Designing a minibinder against a Corynebacterium SCP domain-containing protein

Target sequence: MWKITRKIAAITLPFALALSVIPNANAFSALSSNFTNSSPATNTNPTNNNASSVELEVLDLINKHRAAHGVAPAQIRTDLMENSKRWSQTMSREDNFRHSGQNVAENIFWASNSVGAEKTFTSWKNSPGHNRNMLNGNYSVMGIGIVYGANGSTWATLQLLP

Starting binder: MSLEDVMTKNVKKASARIEKRGKETFAIAVAEFKDGSVVEVERDKKTGKIFEFHLPAPVEKLRPEDKYRKSEEHEEVKERLEKVVKEM

Modelled complex:
């Protein structure tokens, strides 16, 4: 079995927390509080209950991408966050890469190694059909779930609805 | 192996590029299938490590009829993409 040897700093550690300081997904510069958000506790946003920093970064990248194409931002909706996370957990637990079958627009992504938000987002952006889902202005809400398997794999689910 | 050799029955197009990510350089080869699914292989040119990425056909309608199933063809194309990035 092939093993992914990723450096820990490339997956989760201080560089990932520094992403909340970089203007990667937010359209605006009201971000002086980002200096204080390098702490591990910043992922306890009450409105996005337990969303990971990688998940939030992908959502920010998507909305930045929508803005660059004149598309209104999609709002983060808790049920889609929860459903997307559960689906990625299911795929990882079962080792079975497939769509959820839910009545949603859906992008999914698998990697043999642990990757962050930029790789996840750009893989979808570089695929015409996946990119159309992200840029579809008829979708007003979204949610994402990203899970890392015990073998270091990445499992991502993005769901969107009107 | 050339990109033409990646164009099996259900591959719509294939591409390859070199990509620099900070101090690291990757050879990347990608195949897009007619159903919109994607297989990508990346090789770190310094270490020789190979990474694999998959996207199924996206669900662009609220009632999807598309079911992703990794086929023998997806695996064969992945192996051919590996040969391409090894020569880059």
């Amino acid at each position: 079995m092939w093993k992914i040897t990723r450096k820990i700093a490339a997956i989760t550690l201080p560089f990932a927390l520094a992403l909340s300081v970089i203007p990667n997904a937010n359209a605006f510069s009201a971000l002086s509080s980002n200096f204080t958000n390098s702490s591990p506790a910043t992922n306890t946003n009450p409105t996005n209950n337990n969303a990971s920093s990688v998940e939030l970064e992908v959502l920010d990248l998507i909305n930045k991408h929508r803005a660059a194409h004149g598309v209104a931002p999609a709002q983060i909706r808790t049920d889609l966050m929860e459903n997307s996370k559960r689906w990625s957990q299911t795929m990882s637990r079962e080792d079975n890469f497939r769509h959820s079958g839910q009545n949603v627009a859906e992008n999914i992504f698998w990697a043999s190694n642990s990757v962050g938000a930029e790789k996840t987002f750009t893989s979808w952006k570089n695929s015409p059909g996946h990119n159309r889902n992200m840029l579809n202005g008829n979708y007003s809400v979204m949610g994402i779930g990203i899970v890392y398997g015990a073998n270091g794999s990445t499992w991502a689910t993005l769901q969107l609805l009107p | 192996m050339s990109l033409e050799d990646v164009m099996t029955k259900n591959v719509k197009k294939a591409s390859a590029r070199i990509e620099k990510r900070g101090k690291e350089t990757f050879a990347i080869a990608v195949a897009e299938f007619k159903d919109g699914s994607v297989v990508e292989v990346e090789r770190d040119k310094k270490t020789g490590k190979i990474f694999e990425f998959h996207l199924p056909a996206p669900v662009e309608k609220l009632r999807p009829e598309d079911k992703y199933r990794k086929s023998e063809e997806h695996e064969e194309v992945k192996e051919r993409l590996e040969k391409v990035v090894k020569e880059m």

All structures and binding outcomes here are computational predictions, and none has been measured.

Design 1. How does changing the starting binder by Glu52→Ser + Arg63→Leu affect binding?

Prediction: Unfavourably; modelled binding suffers. Ser52 keeps the strand's backbone hydrogen bonds to target Ser112 but loses the glutamate's contact with target Trp110. In the binder's loop, Leu63 only grazes target Asn103, where arginine rested, and the pose shifts. Either loss could matter, and the starting binder remains the incumbent.

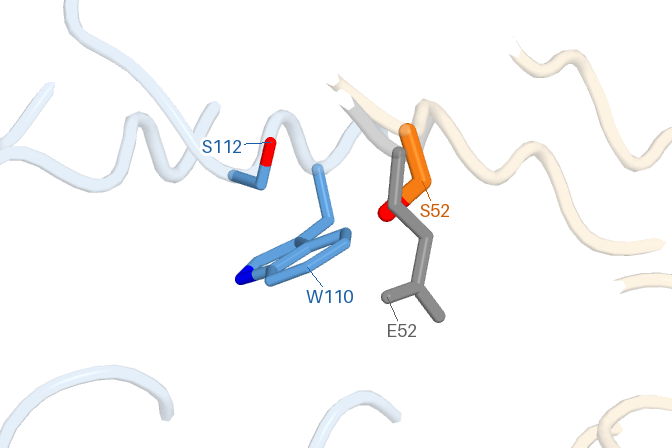
Glu52→Ser near target Trp110 and Ser112, with the old binder laid onto the new pose, the old side chain gray, the new one orange and target residues blue. Throughout, dashed lines are the polar contacts of just the one model drawn; the discussion ignores those that don't recur across predictions.

Design 2. Does the Glu32→Gln + Leu55→Tyr variant bind more tightly than the incumbent?

Prediction: No; computed binding is far weaker. Binder position 32 hardly reaches the target either way. Leu55, on the binder's contacting strand, nestles among target Phe109, Ser123, Trp124 and His130. Tyrosine adds a hydrogen bond to Ser123 but loses Trp124 and His130. Its long, polar-tipped ring may fit this site poorly, although neither change is tested alone.

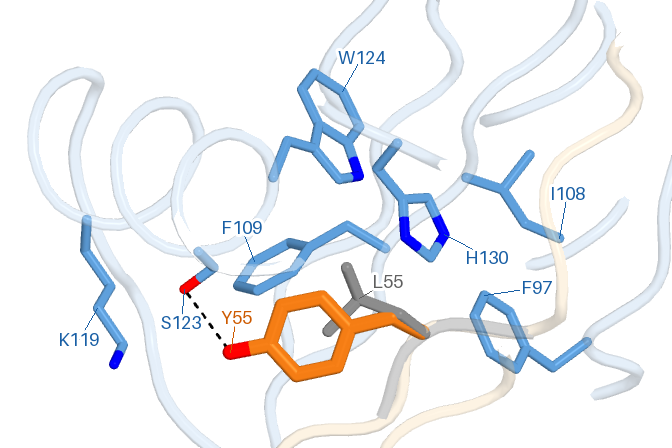
Leu55→Tyr among target Phe109, Ser123, Trp124 and His130.

Design 3. Does the Val59→Met + Glu60→Tyr variant lose affinity for the target?

Prediction: No, expected affinity is about the same, and the incumbent stays. In the binder's loop, Met59 reproduces valine's contacts with target His99, Glu106 and Asn133, including backbone bonds that need no particular side chain. Tyr60 trades a salt bridge to target Arg132 for a hydrogen bond, and leaves target Gly129 and Tyr139 for Asn133. The pose shifts, and gains may offset losses.

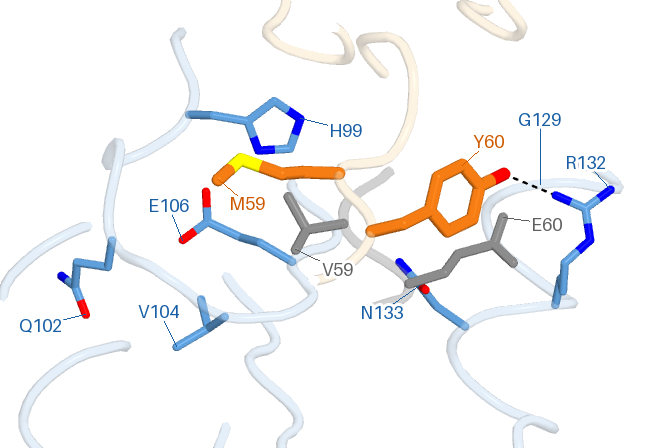
Val59→Met + Glu60→Tyr near target His99, Glu106, Arg132 and Asn133.

Design 4. What effect does Leu62→Ser have on binding?

Prediction: A neutral one; modelled binding is essentially unaltered, and the change is not kept. The binder's Leu62 lies against target Val104 and Pro162, whereas serine finds no lasting partner. A backbone hydrogen bond to target Tyr139 passes from binder Glu60 to Lys61. The leucine's hydrophobic contact seems to contribute little.

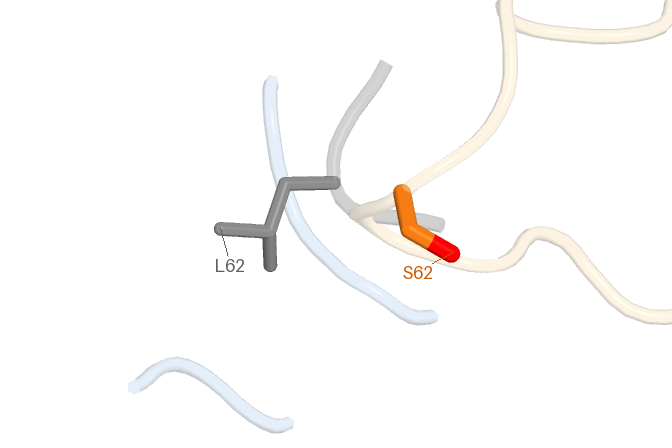
Leu62→Ser, with the old binder laid onto the new pose and no target residue near enough to draw.

Design 5. Does the Leu62→Lys variant bind more tightly than the incumbent?

Prediction: No, computed binding is essentially unchanged, so the incumbent stands. Lysine also gives up target Val104 and Pro162, while its binder neighbour Lys61 gains hydrogen bonds to target Asn103 and Tyr139. That small polar and long charged replacements are both tolerated suggests the leucine is dispensable.

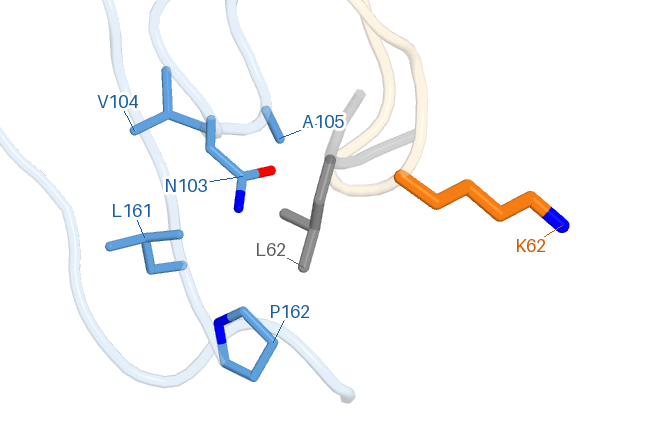
Leu62→Lys near target Asn103, Val104 and Pro162.

Design 6. Does the Pro56→Gly variant lose affinity for the target?

Prediction: No, it is expected to gain affinity and becomes the incumbent. Pro56, just past the binder's strand, touches target Phe97, His99 and Ile108. Glycine gives up that packing, keeps the backbone bond to target His130 and adds a main-chain hydrogen bond with Ile108. Proline has no amide hydrogen, while glycine has one and bends freely, which probably lets the strand pairing extend.

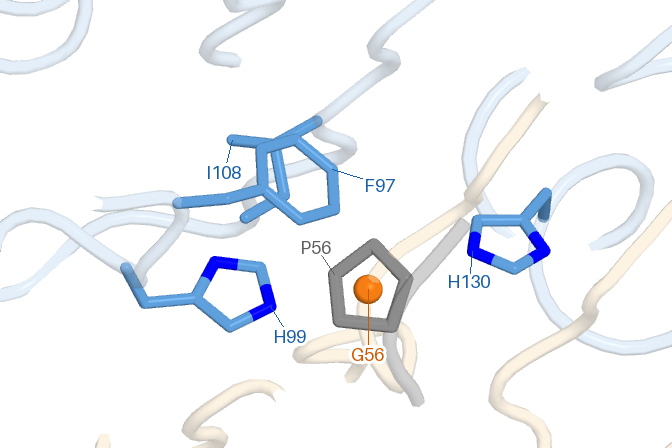
Pro56→Gly beside target Phe97, His99, Ile108 and His130.

Design 7. How does Glu52→Tyr + His54→Met affect binding?

Prediction: Neutrally; modelled binding hardly moves, and neither change is kept. These binder strand positions retain their backbone bonds to target Ser112 and Trp110. Tyr52 still leans on Trp110 and now also on Ser112, while Met54 covers target Phe97 and Trp110 as histidine did. The similar contacts fit the result, though opposing effects could be cancelling.

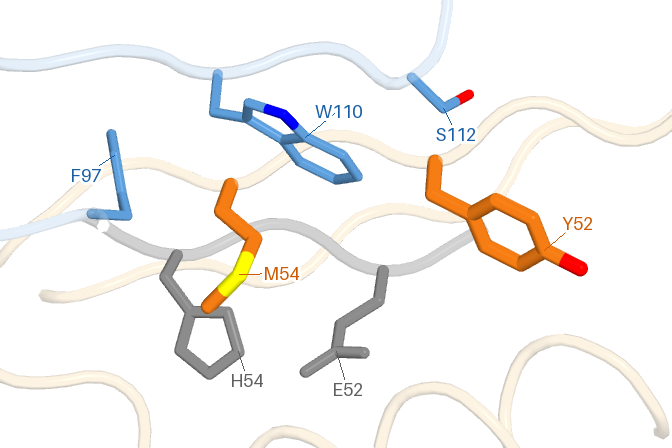
Glu52→Tyr + His54→Met near target Phe97, Trp110 and Ser112.

Design 8. Does the His54→Tyr + Leu62→Ser variant bind more tightly than the incumbent?

Prediction: Yes, computed binding is tighter, and both changes carry forward. Tyr54 keeps histidine's contacts with target Phe97 and Trp110, and its larger ring may suit those aromatics better. Binder position 62 goes from brushing target Asn103 to having no stable contact, and binder Lys70 gains a backbone bond with Phe97. Serine's neutrality in design 4 points towards tyrosine as the cause, but that test used an earlier incumbent.

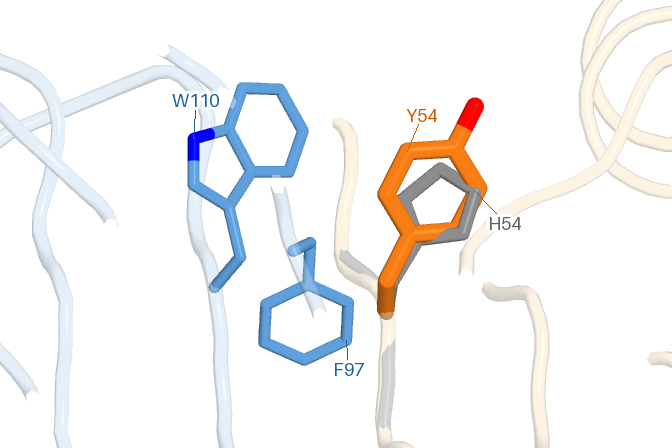
His54→Tyr beside target Phe97 and Trp110.

Design 9. Does the Lys67→Asp variant lose affinity for the target?

Prediction: No, expected affinity rises, making this the incumbent. Lys67, in the binder's loop, has no settled partner. Aspartate sits against target Asn96 and Phe97 and hydrogen-bonds to the Phe97 backbone, a role suited to a short carboxylate. The bond from binder Lys70 goes, but binder Glu60 now pairs with the backbone of target Ala105, and binder Ser62 bonds to target Ser100. Aspartate may help seat the whole loop.

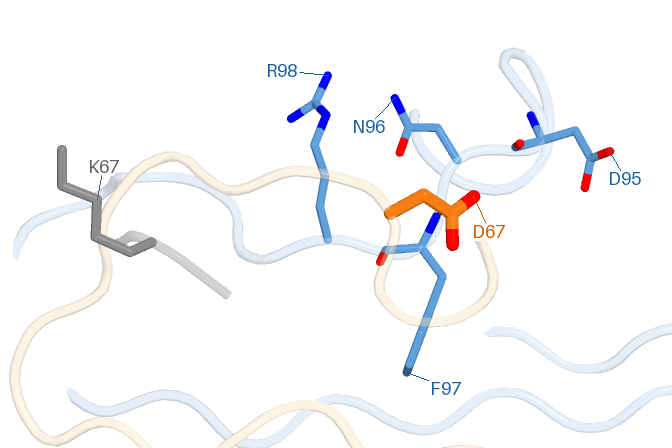
Lys67→Asp near target Asp95, Asn96, Phe97 and Arg98, with the old binder laid onto the new pose.

Design 10. What effect does Arg69→Lys have on binding?

Prediction: A very unfavourable one; modelled binding suffers greatly. In the incumbent's loop, Arg69 forms a salt bridge with target Asp95, hydrogen-bonds to its backbone and lies against target Phe97, Trp110 and Trp155. Lysine merely skims Phe97, the pose shifts, and the loop's bonds to target Ala105 and Ser100 disappear. Charge alone apparently cannot replace arginine's flat guanidinium group, which can both donate hydrogen bonds and stack on rings.

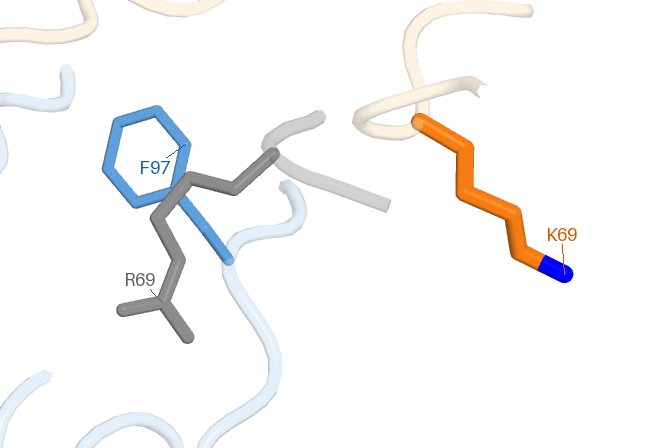
Arg69→Lys near target Phe97, with the old binder laid onto the new pose.

Design 11. Does the Glu52→Tyr variant bind more tightly than the incumbent?

Prediction: No; computed binding is far weaker. Tyr52 keeps the strand's contacts with target Trp110 and Ser112, so local contacts do not explain the drop. The pose shifts, however, and the binder's loop loses its bonds to target Ala105 and Ser100. The same tyrosine was tolerated alongside Met54 in design 7, so its cost seems to depend on the rest of the binder.

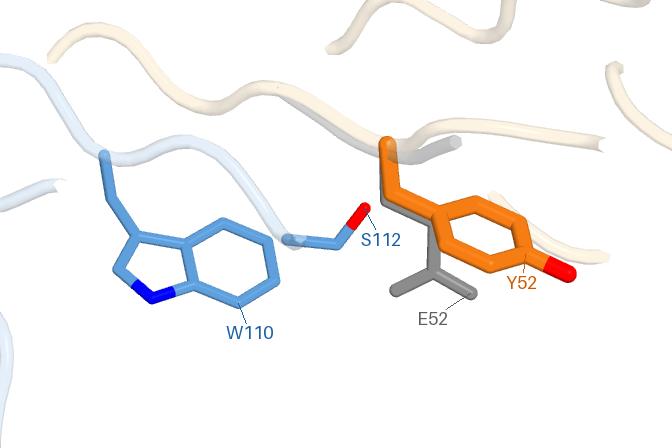
Glu52→Tyr beside target Trp110 and Ser112.

Design 12. Does the Ala57→Ser variant lose affinity for the target?

Prediction: No, expected affinity is preserved, though the change is not kept. This binder loop position hydrogen-bonds to target His99 through its backbone, which either residue can do. The hydroxyl finds no target partner, and the loss of contact between binder Lys61 and target Asn103 appears to cost little.

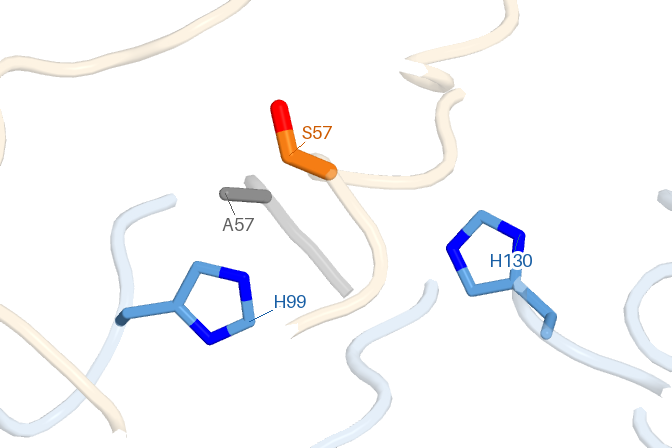
Ala57→Ser near target His99 and His130.

Design 13. How does Glu65→Ser affect binding?

Prediction: Very unfavourably; modelled binding falls sharply. The binder's Glu65 only brushes target Arg98 and His99, and serine makes no lasting contact, so direct contacts explain little. The loop again loses its bonds to target Ala105 and Ser100, despite new contacts from binder Glu60 and Lys61. Glutamate may support the loop's shape or attract Arg98 from a distance.

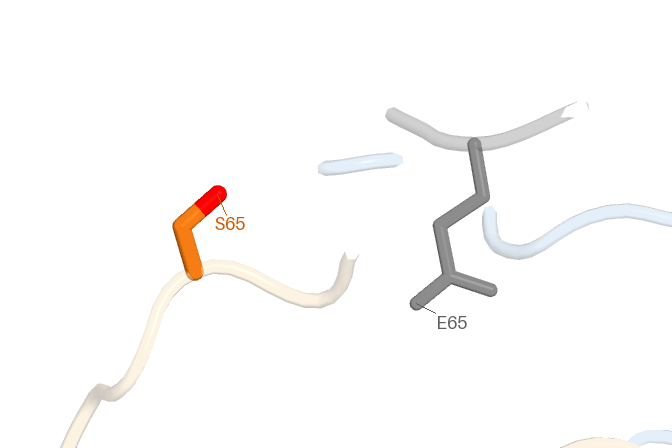
Glu65→Ser, with the old binder laid onto the new pose and no target residue near enough to draw.

Design 14. Does the Asp67→Leu variant bind more tightly than the incumbent?

Prediction: No; computed binding is much weaker. Leucine's side chain cannot hydrogen-bond to the backbone of target Phe97, and it rests on target His99 instead. Binder Tyr68 and Lys70 gain backbone bonds, but binder Ser62 lets go of target Ser100. With lysine and leucine both inferior, the position seems to favour a short hydrogen-bond acceptor.

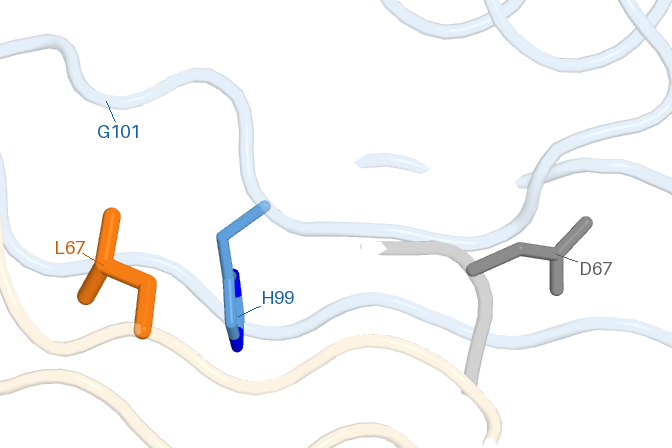
Asp67→Leu near target His99 and Gly101.

Design 15. Does the Glu52→Val + Phe53→Leu variant lose affinity for the target?

Prediction: Yes, a large loss is expected. On the binder's strand, Val52 retains the contacts with target Trp110 and Ser112. Leu53 still meets target Phe109 and Ala111 but loses target Lys119, which now has the like-charged binder Arg17 nearby. Removing an aromatic ring from beside that lysine may be costly, but position 52 is also sensitive, so the blame cannot be assigned.

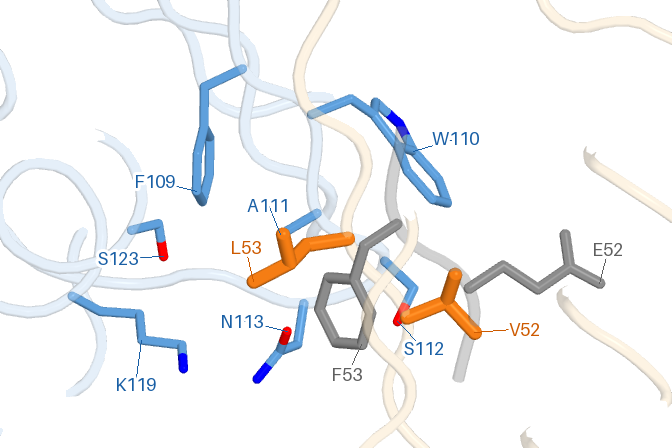
Glu52→Val + Phe53→Leu near target Phe109, Trp110, Ala111, Ser112 and Lys119.

The best overall is design 9, which carries His54→Tyr + Pro56→Gly + Leu62→Ser + Lys67→Asp. It is predicted to bind far better than the starting binder, and its interface is modelled with confidence.

Final binder: MSLEDVMTKNVKKASARIEKRGKETFAIAVAEFKDGSVVEVERDKKTGKIFEFYLGAPVEKSRPEDDYRKSEEHEEVKERLEKVVKEM

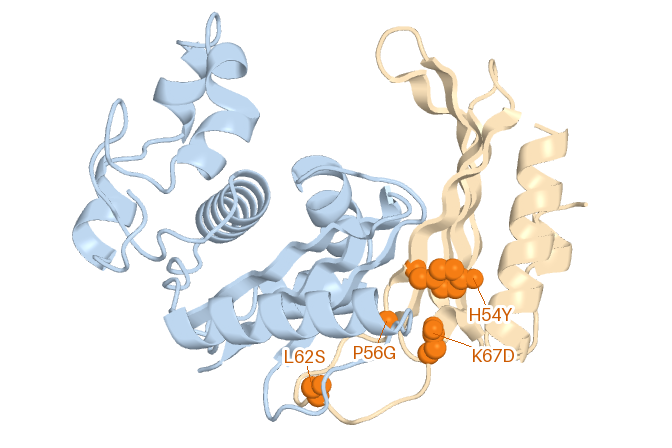
The final complex, with the target pale blue, the binder pale orange and side chains that differ from the start as orange spheres.

The predictions favour a binder strand that pairs with the target backbone from Ile108 to Ser112, with glycine at binder position 56 extending the pairing. Along it, the favoured side chains are Glu52 against target Trp110, Phe53 against target Phe109 and Lys119, Tyr54 against target Phe97 and Trp110, and Leu55 beside target Trp124 and His130. The evidence for positions 53 to 55 comes only from paired changes. Binder Glu40 and Glu42 form salt bridges with target Lys119 but are untested.

In the binder's loop, the predictions favour glutamate at 65, aspartate at 67 for the backbone of target Phe97, and arginine at 69 for target Asp95 and the nearby aromatics. Positions 57, 59, 60 and 62 tolerate the changes tried, although Ser62 is well embedded in the final interface and may no longer be free to vary. The choices to avoid are proline at 56, leucine at 67, lysine at 69, serine at 65, tyrosine at 52 in the final binder, and probably tyrosine at 55. Any change that unseats the loop from target Ser100 and Ala105 also deserves caution.